Mutating a nanobody against a Bacteroidota protein

The target is a carboxypeptidase regulatory-like domain-containing protein from Bacteroidota.

Target sequence: MKNLTKNYLLLLLTFFILGKVDAQNSRTSTNDTVKLKSSVPFDSNAAKLSLDEGNSTIKGRISLTLPPADGAKTFYGSNLKVYLMPVTPYLLDFLELRKQEDPKRLKFAYLSPQAWKYRLEAMSNGAGEFAFYHMKPGKYYLEVYFPWQYSGYDNQYVGSEGNTDYYEKQYFKNNYDQMLSKMVEIKKDGSTEKVKLHKFVVGRR

Starting nanobody, numbered sequentially along the chain: QVQLVESGGGLVQAGGSLRLSCAASGFTGSFKAMAWYRQAPGKEREWVAAIARKGGPIKYADSVKGRFTISRDNAKNTVYLQMNSLKPEDTAVYYCYVLLFVEYWGQGTQVTVSA

Computed backbone of the complex, before any changes:
């Protein structure tokens, strides 16, 4: 009888050790990817039970808002896939590992395929609204990626004539996703919980 | 469901060029990271190049630096590998890799570089 927990821990230790040692091998010469994986056991039965049918609803809206200096305009996230996962000790540890991510070192947190399996998905509508029906009381984690384009211009100095300086607008567009997330607790069966997946952003659109 | 479709492999003479593409579908944002790996016959799969979200850090294996260029088109969720000055040693099955919550791997595309 093999101890799967023991073998899993050995694989984790070997991975971290190999990550440091692999810096010199033929696969990579400078950096290798660093995989942050939780060692907290995933309770698939608890996750499955959390996703059984109940009588509650989570309703929400996805939005980004410009700061007041830019007119405080709000953009709704239409046709976006919202992920819902039951809160488990495994998920909480994964979210802590995410805080240790370092893209410059290709250092990222990963979910196990087993944990990923126990999720719900919903699509937002044209007004950025989404819902999860038939939910049980419990704690849930919601996440969505909102593609965002920031655009503007800088006044670039281009020369002088006499005492007059001349400037030219130099336009740019930058694309980056906004990750929006929230913890939601349903305390009573039959309730409707309202949630905002919201962030303030920079931009001119 | 996330799906990866690789293309652009084939047979080329040494010194030639190929461009690999990997189109990802089933996700409505941009992936956290995208990469290419390769596996030559009888060898272990090795990392070739990676690019992080927002056109962030780009990294290459030493064996391909200066010859290969990775890029991504976030609007299409597509990663590219431009391979120049190809050598017979570059002969391998090339695998697309993407990361969001979990890792996703492509089916692989064959690249063969003849002497």
């Amino acid at each position: 009888m093999k101890n799967l927990t023991k073998n899993y821990l050995l694989l984790l230790l070997t991975f971290f050790i190999l990550g440091k040692v692999d810096a010199q091998n033929s696969r990579t010469s400078t950096n290798d990817t660093v995989k942050l994986k939780s060692s907290v056991p995933f309770d698939s039965n608890a996750a499955k039970l959390s996703l059984d049918e109940g009588n509650s609803t989570i309703k929400g809206r996805i939005s980004l808002t410009l700061p007041p200096a830019d007119g405080a305009k709000t953009f709704y996230g239409s046709n976006l896939k919202v992920y819902l996962m039951p809160v488990t000790p495994y998920l909480l540890d994964f979210l802590e590992l995410r805080k240790q991510e370092d893209p410059k070192r290709l250092k990222f947190a990963y979910l196990s395929p087993q944990a990923w399996k126990y999720r719900l998905e919903a699509m937002s509508n044209g007004a950025g609204e989404f819902a999860f029906y038939h939910m049980k009381p419990g704690k849930y984690y919601l996440e969505v990626y909102f593609p965002w384009q920031y655009s503007g211009y800088d006044n670039q100095y281009v020369g002088s004539e006499g005492n007059t300086d001349y400037y030219e607008k130099q336009y740019f567009k930058n694309n980056y996703d906004q990750m929006l997330s929230k913890m939601v607790e349903i305390k009573k069966d039959g309730s409707t919980e309202k949630v905002k997946l919201h962030k303030f952003v920079v931009g001119r659109r | 469901q996330v799906q990866l479709v690789e293309s652009g492999g084939g047979l080329v003479q040494a010194g030639g060029s190929l461009r690999l593409s990997c189109a990802a579908s089933g996700f409505t944002g941009s992936f956290k990271a995208m990469a290419w790996y390769r596996q030559a016959p009888g060898k272990e799969r090795e990392w070739v190049a990676a690019i992080a979200r927002k056109g962030g850090p780009i990294k290459y294996a030493d064996s391909v630096k200066g010859r290969f260029t990775i890029s991504r088109d976030n609007a299409k969720n597509t990663v590219y590998l431009q391979m120049n000055s190809l050598k017979p040693e570059d002969t391998a099955v090339y695998y697309c890799y993407v990361l969001l919550f979990v890792e996703y791997w492509g089916q692989g595309t064959q690249v063969t570089v003849s002497a």

All structures and binding outcomes here are computed predictions, untested by experiment.

Suppose only mutants predicted to bind better are worth making. Does S30->F + A33->L qualify against the starting nanobody? It does, and it becomes the reference, the design each mutant is built on and compared with until one beats it. In CDR1, F30 gives up serine's side-chain hydrogen bond to target D177 but keeps the backbone one, and lies against P147, N175 and D177. L33, like the alanine before it, touches target F108. Either larger side chain could help by burying more surface.

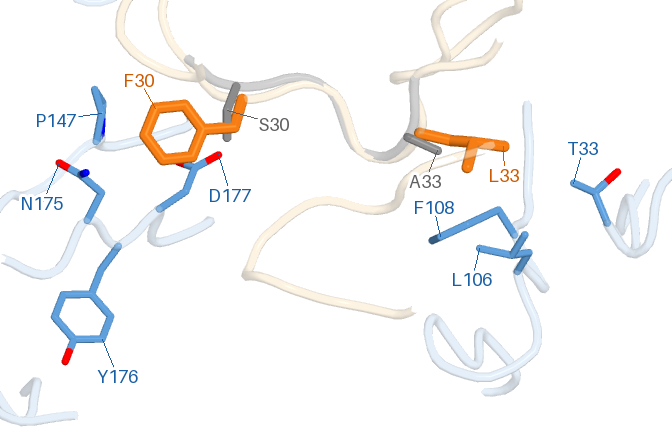
S30->F + A33->L near target F108, P147, N175 and D177, with old side chains gray, new ones orange and target residues blue. Only one of the repeated predictions is pictured each time, with dashes for its possible hydrogen bonds; the text follows the consensus of the predictions, so the two can differ.

What is L33->A + F101->Y likely to do to binding? Diminish it, the prediction says. A33 still reaches target F108, though with less side chain. In CDR3, Y101 gains a hydrogen bond to target E143 but loses M85 and Y145. The new bond apparently cannot offset the thinner packing.

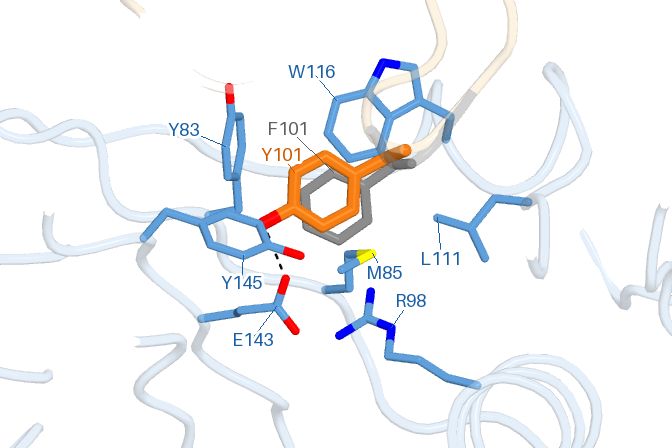
F101->Y among target Y83, M85, L111, W116, E143 and Y145.

How would you describe the predicted impact of L33->D + V102->A on binding? Negative. D33 puts a charge against the nonpolar ring of target F108, probably a poor match. In CDR3, A102 keeps target W116 but no longer reaches L111. Binder R53 also loses a salt bridge to target D177.

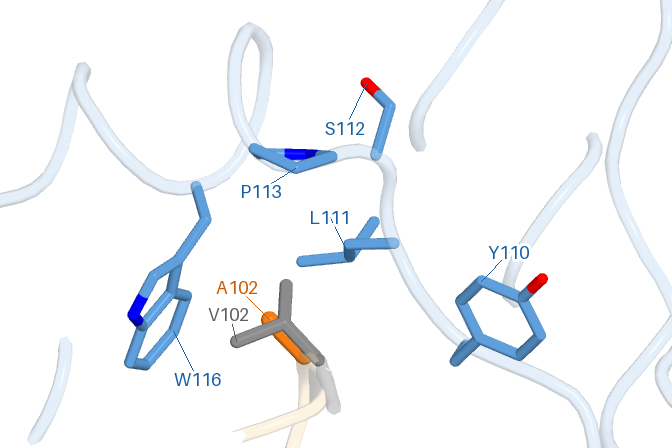
V102->A beside target L111, P113 and W116.

How would you characterise the impact of L99->E + L100->A + F101->Y on the modelled bound state? It is destabilised, and the nanobody shifts. E99 keeps target Y110 but loses F108, while A100 leaves Y145 and only grazes Y110. Y101 bonds to target E143 but touches fewer of its neighbours. Removing both CDR3 leucines plausibly costs hydrophobic burial.

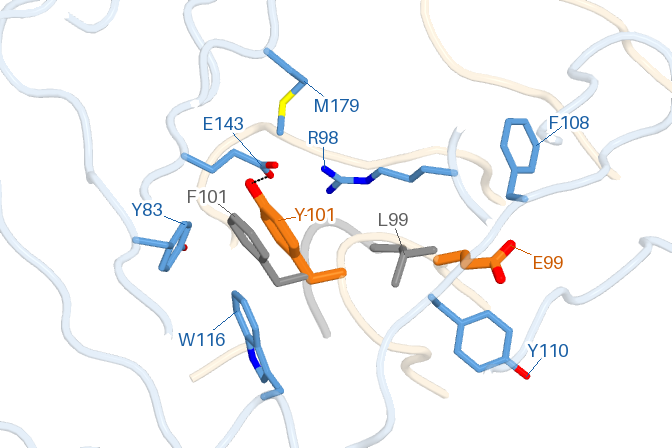
F101->Y and L99->E with target Y83, F108, Y110, W116 and E143.

Does G26->R + L99->Y + Y104->G earn a place on a list of predicted improvements? No, computed binding drops sharply. Y99 keeps target F108 and Y110 and adds a hydrogen bond to the A109 backbone. However, R26 loses glycine's backbone bond to target K81, G104 loses tyrosine's bond to W116, and neither finds a lasting partner. Those losses may outweigh anything Y99 offers.

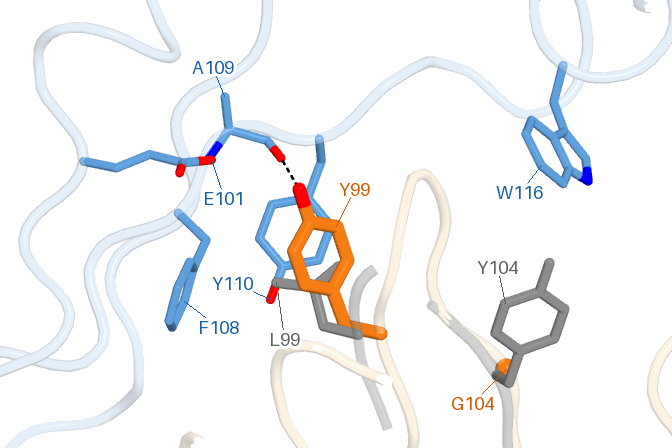
L99->Y and Y104->G near target F108, A109, Y110 and W116.

What is P57->T + L100->F expected to do to binding? Enhance it, so this mutant becomes the reference. In CDR2, T57 keeps target K104 and exchanges P103 for L106. Where leucine met only target Y145, F100 also reaches Y83 and W116. A ring seems well suited to this aromatic cluster, although the threonine may contribute too.

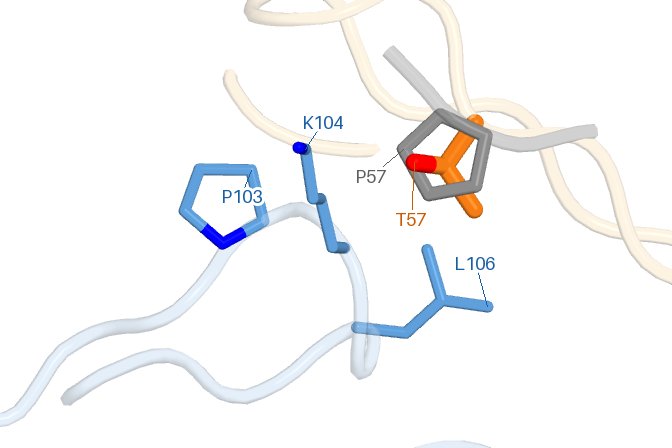
P57->T beside target P103, K104 and L106.

Is the predicted impact of G56->S + F101->Y positive or negative? Negative. Position 56 in CDR2 has no stable contact with either side chain. Y101 trades target M85, F94 and R98 for Y83, Y145 and a hydrogen bond to E143. These contacts do not clearly explain the decline.

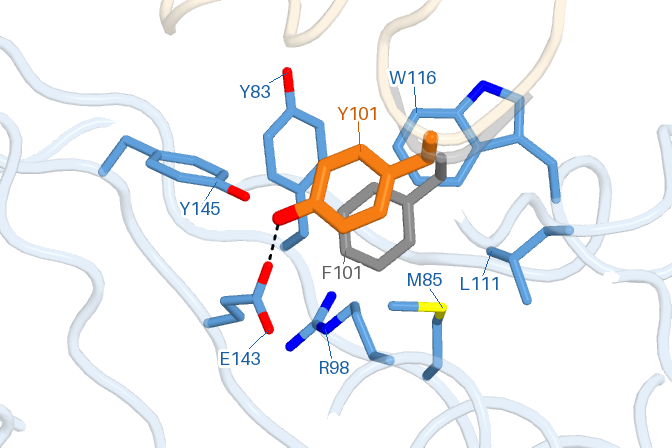
F101->Y among target Y83, M85, R98, W116, E143 and Y145.

How does the modelled bound state respond to L33->G + R53->Q + V102->F? It is strongly destabilised. G33 loses target F108, and Q53 in CDR2 loses arginine's salt bridge to D177. F102, though larger than valine, keeps target W116 but not L111. Binder Y104 also loses its bond to target W116, so the damage is probably spread across the loops.

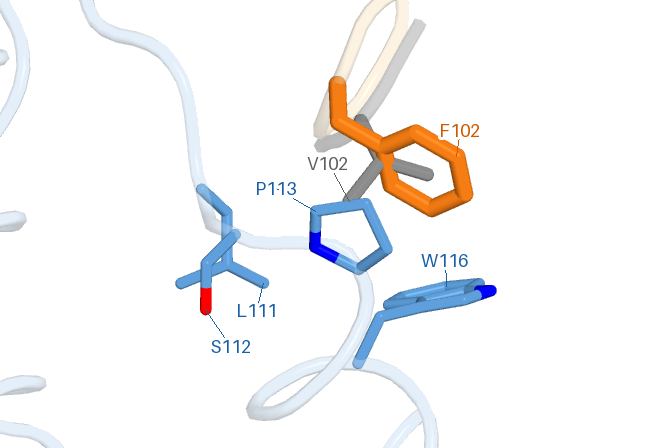
V102->F next to target L111, P113 and W116.

With a budget only for predicted gains, would you make K54->E + F101->Y + Y104->W? Yes, computed binding goes up, and this is the new reference. E54 touches target P103 as lysine did. Y101 gives up target F94 and R98, but this time it holds M85 while adding Y83, Y145 and the E143 hydrogen bond. W104 replaces a hydrogen bond to target W116 with packing against it. Since F101->Y also appears in weaker mutants, its value may depend on the accompanying mutations.

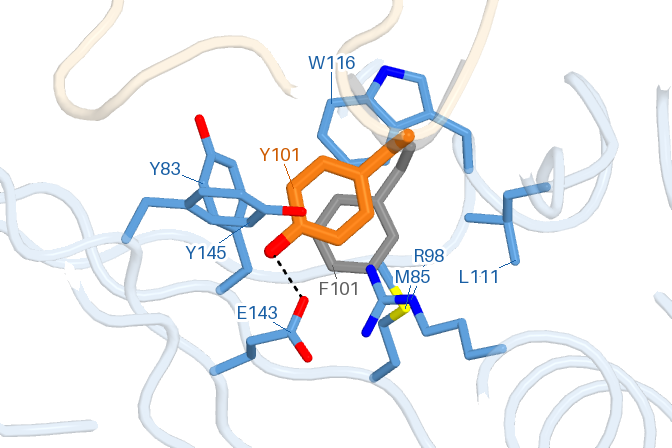
F101->Y with target Y83, M85, L111, W116, E143 and Y145.

What would G26->A + T57->V + Y101->H probably do to binding? Weaken it, according to the model. A26 only brushes target K81, as glycine does in the reference, and V57 loses L106. H101 preserves the hydrogen bond to target E143 and picks up F94, but loses Y83, M85 and Y145. The bond alone seems insufficient with a smaller ring.

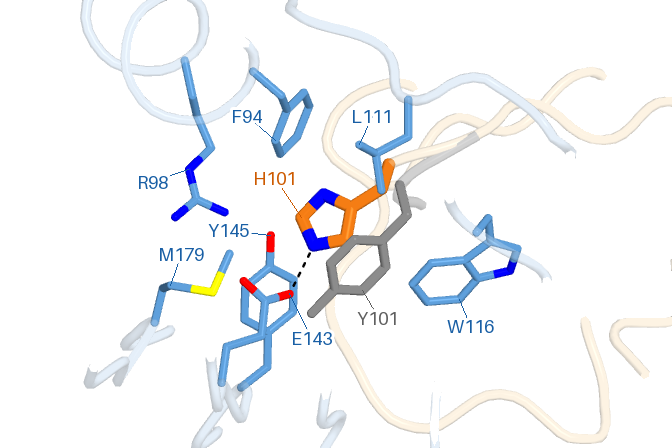
Y101->H near target F94, L111, W116, E143 and Y145.

How would you rate the predicted effect of G29->F + F30->S + Y101->F on binding? Unfavourable, with a shift in pose. F29 meets target Y145 and D177, while S30 hydrogen-bonds to D177 but abandons Y145, P147 and Q178. F101 loses the E143 bond along with Y83 and Y145. Moving the CDR1 ring one position appears not to compensate.

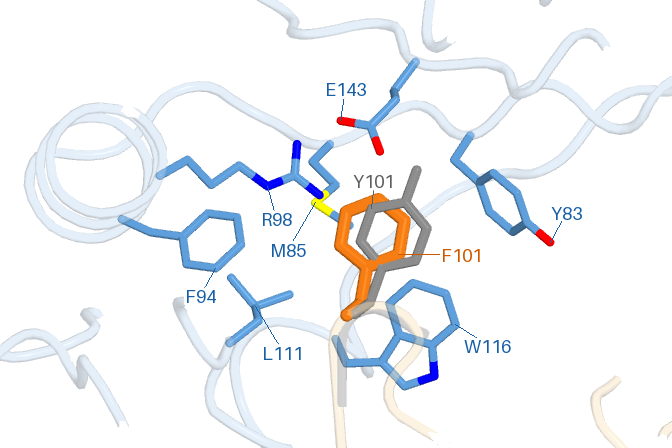
Y101->F among target Y83, M85, F94, W116 and E143.

What becomes of the modelled bound state with F100->G + Y101->F? It is less stable, and the nanobody repositions. Glycine has no side chain to replace F100 against target Y83 and Y145. F101 keeps most of tyrosine's partners but loses Y145 and the E143 hydrogen bond. Uncovering this aromatic surface is a plausible cause.

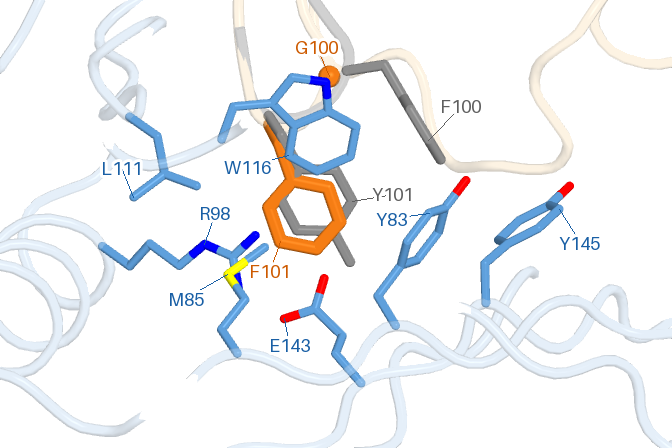
Y101->F and F100->G near target Y83, W116, E143 and Y145.

If predicted improvement is the requirement, does K32->Y + L99->E pass? No, computed binding falls steeply and the pose moves. In CDR1, Y32 escapes lysine's like-charge neighbour, target R98, and bonds to Y145, but sacrifices F108 and the salt bridge to target E101. E99 hydrogen-bonds to target Y110 and also leaves F108. The new bonds seem a poor exchange for the charge pair and nonpolar cover.

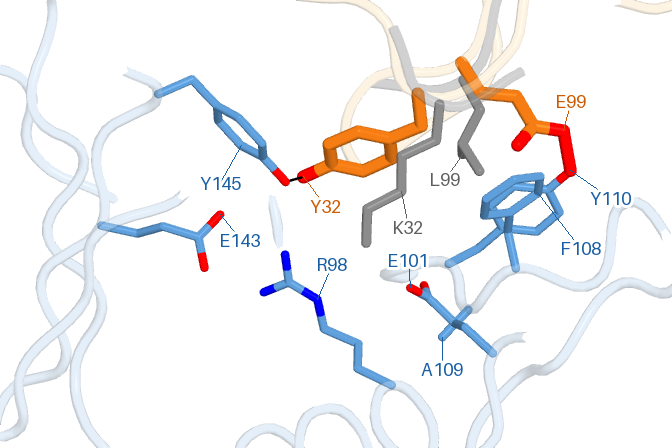
K32->Y and L99->E with target R98, E101, F108, Y110 and Y145.

What is K59->H + Y101->F predicted to do to binding? Reduce it, with the pose shifting. In CDR2, H59 keeps target L106 and bonds to the backbone of target K104, but loses lysine's salt bridge to target D32. F101 again cannot hydrogen-bond to E143. Either missing link to an acid could matter.

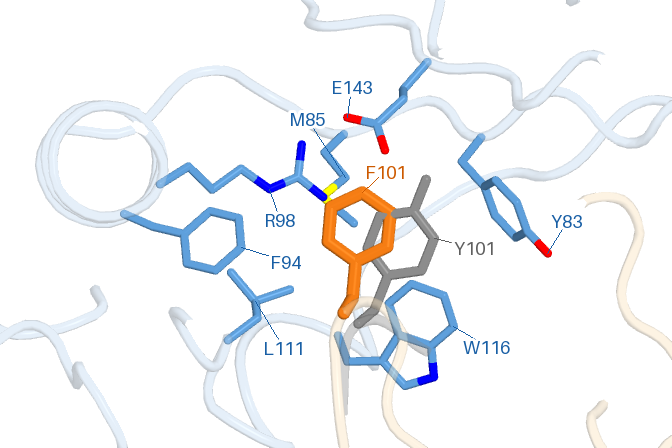
Y101->F beside target M85, F94, R98, W116 and E143.

How would you describe the computed impact of F30->N + E54->K on binding? Strongly negative. N30 hydrogen-bonds to target Y145 but loses P147, D177 and Q178, while K54 still touches P103. The contacts point toward the missing ring, but the charge reversal could also count, given target K104 and R105 next to P103.

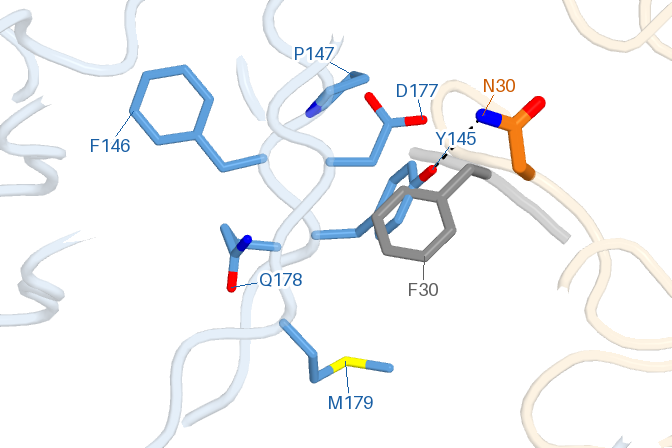
F30->N near target Y145, P147, D177 and Q178.

How would you characterise the effect of A50->I + W104->L on the predicted complex? It is destabilised, and the pose changes. I50 rests against target L106, which alanine only skimmed, but L104 fails to hold W116. Binder R53 also loses its salt bridge to target D177. The added CDR2 bulk apparently does not repay these losses.

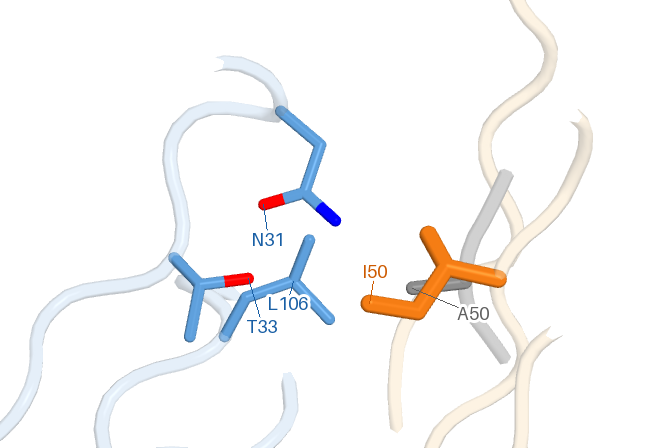
A50->I beside target N31, T33 and L106.

The best design overall is the reference carrying S30->F + A33->L + K54->E + P57->T + L100->F + F101->Y + Y104->W. It is predicted to bind far better than the starting nanobody, with a confidently modelled interface.

Final sequence: QVQLVESGGGLVQAGGSLRLSCAASGFTGFFKLMAWYRQAPGKEREWVAAIAREGGTIKYADSVKGRFTISRDNAKNTVYLQMNSLKPEDTAVYYCYVLFYVEWWGQGTQVTVSA

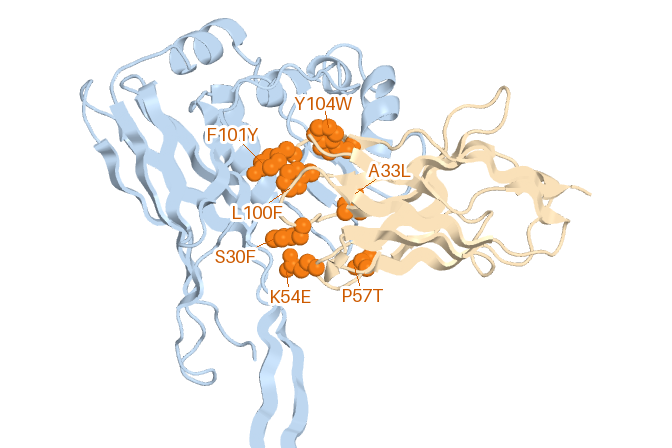
The final complex, with the target pale blue, the nanobody pale orange and side chains that differ from the start as orange spheres.

What does this target want from a binder? With the caveat that no mutation is tested alone, the predictions favor large rings at binder positions 30, 100, 101 and 104. F30 covers target Y145 and P147, F100 meets Y83 and Y145, and W104 lies against W116. Y101 sits among target Y83, M85, W116 and Y145, bonding to E143 and the L111 backbone, though its advantage over phenylalanine seems to depend on context. Aliphatic side chains suit binder positions 33 and 99, with leucines on target F108, and 102, with valine spanning L111 and W116.

Around this core, the favored design pairs binder K32, R53, K59 and E103 with target E101, D177, D32 and K35 respectively, and uses T57 to reach target K104 and L106. The predictions argue against acids facing target F108, shrinking the rings or leucines, and giving up salt bridges or broad packing for a new hydrogen bond.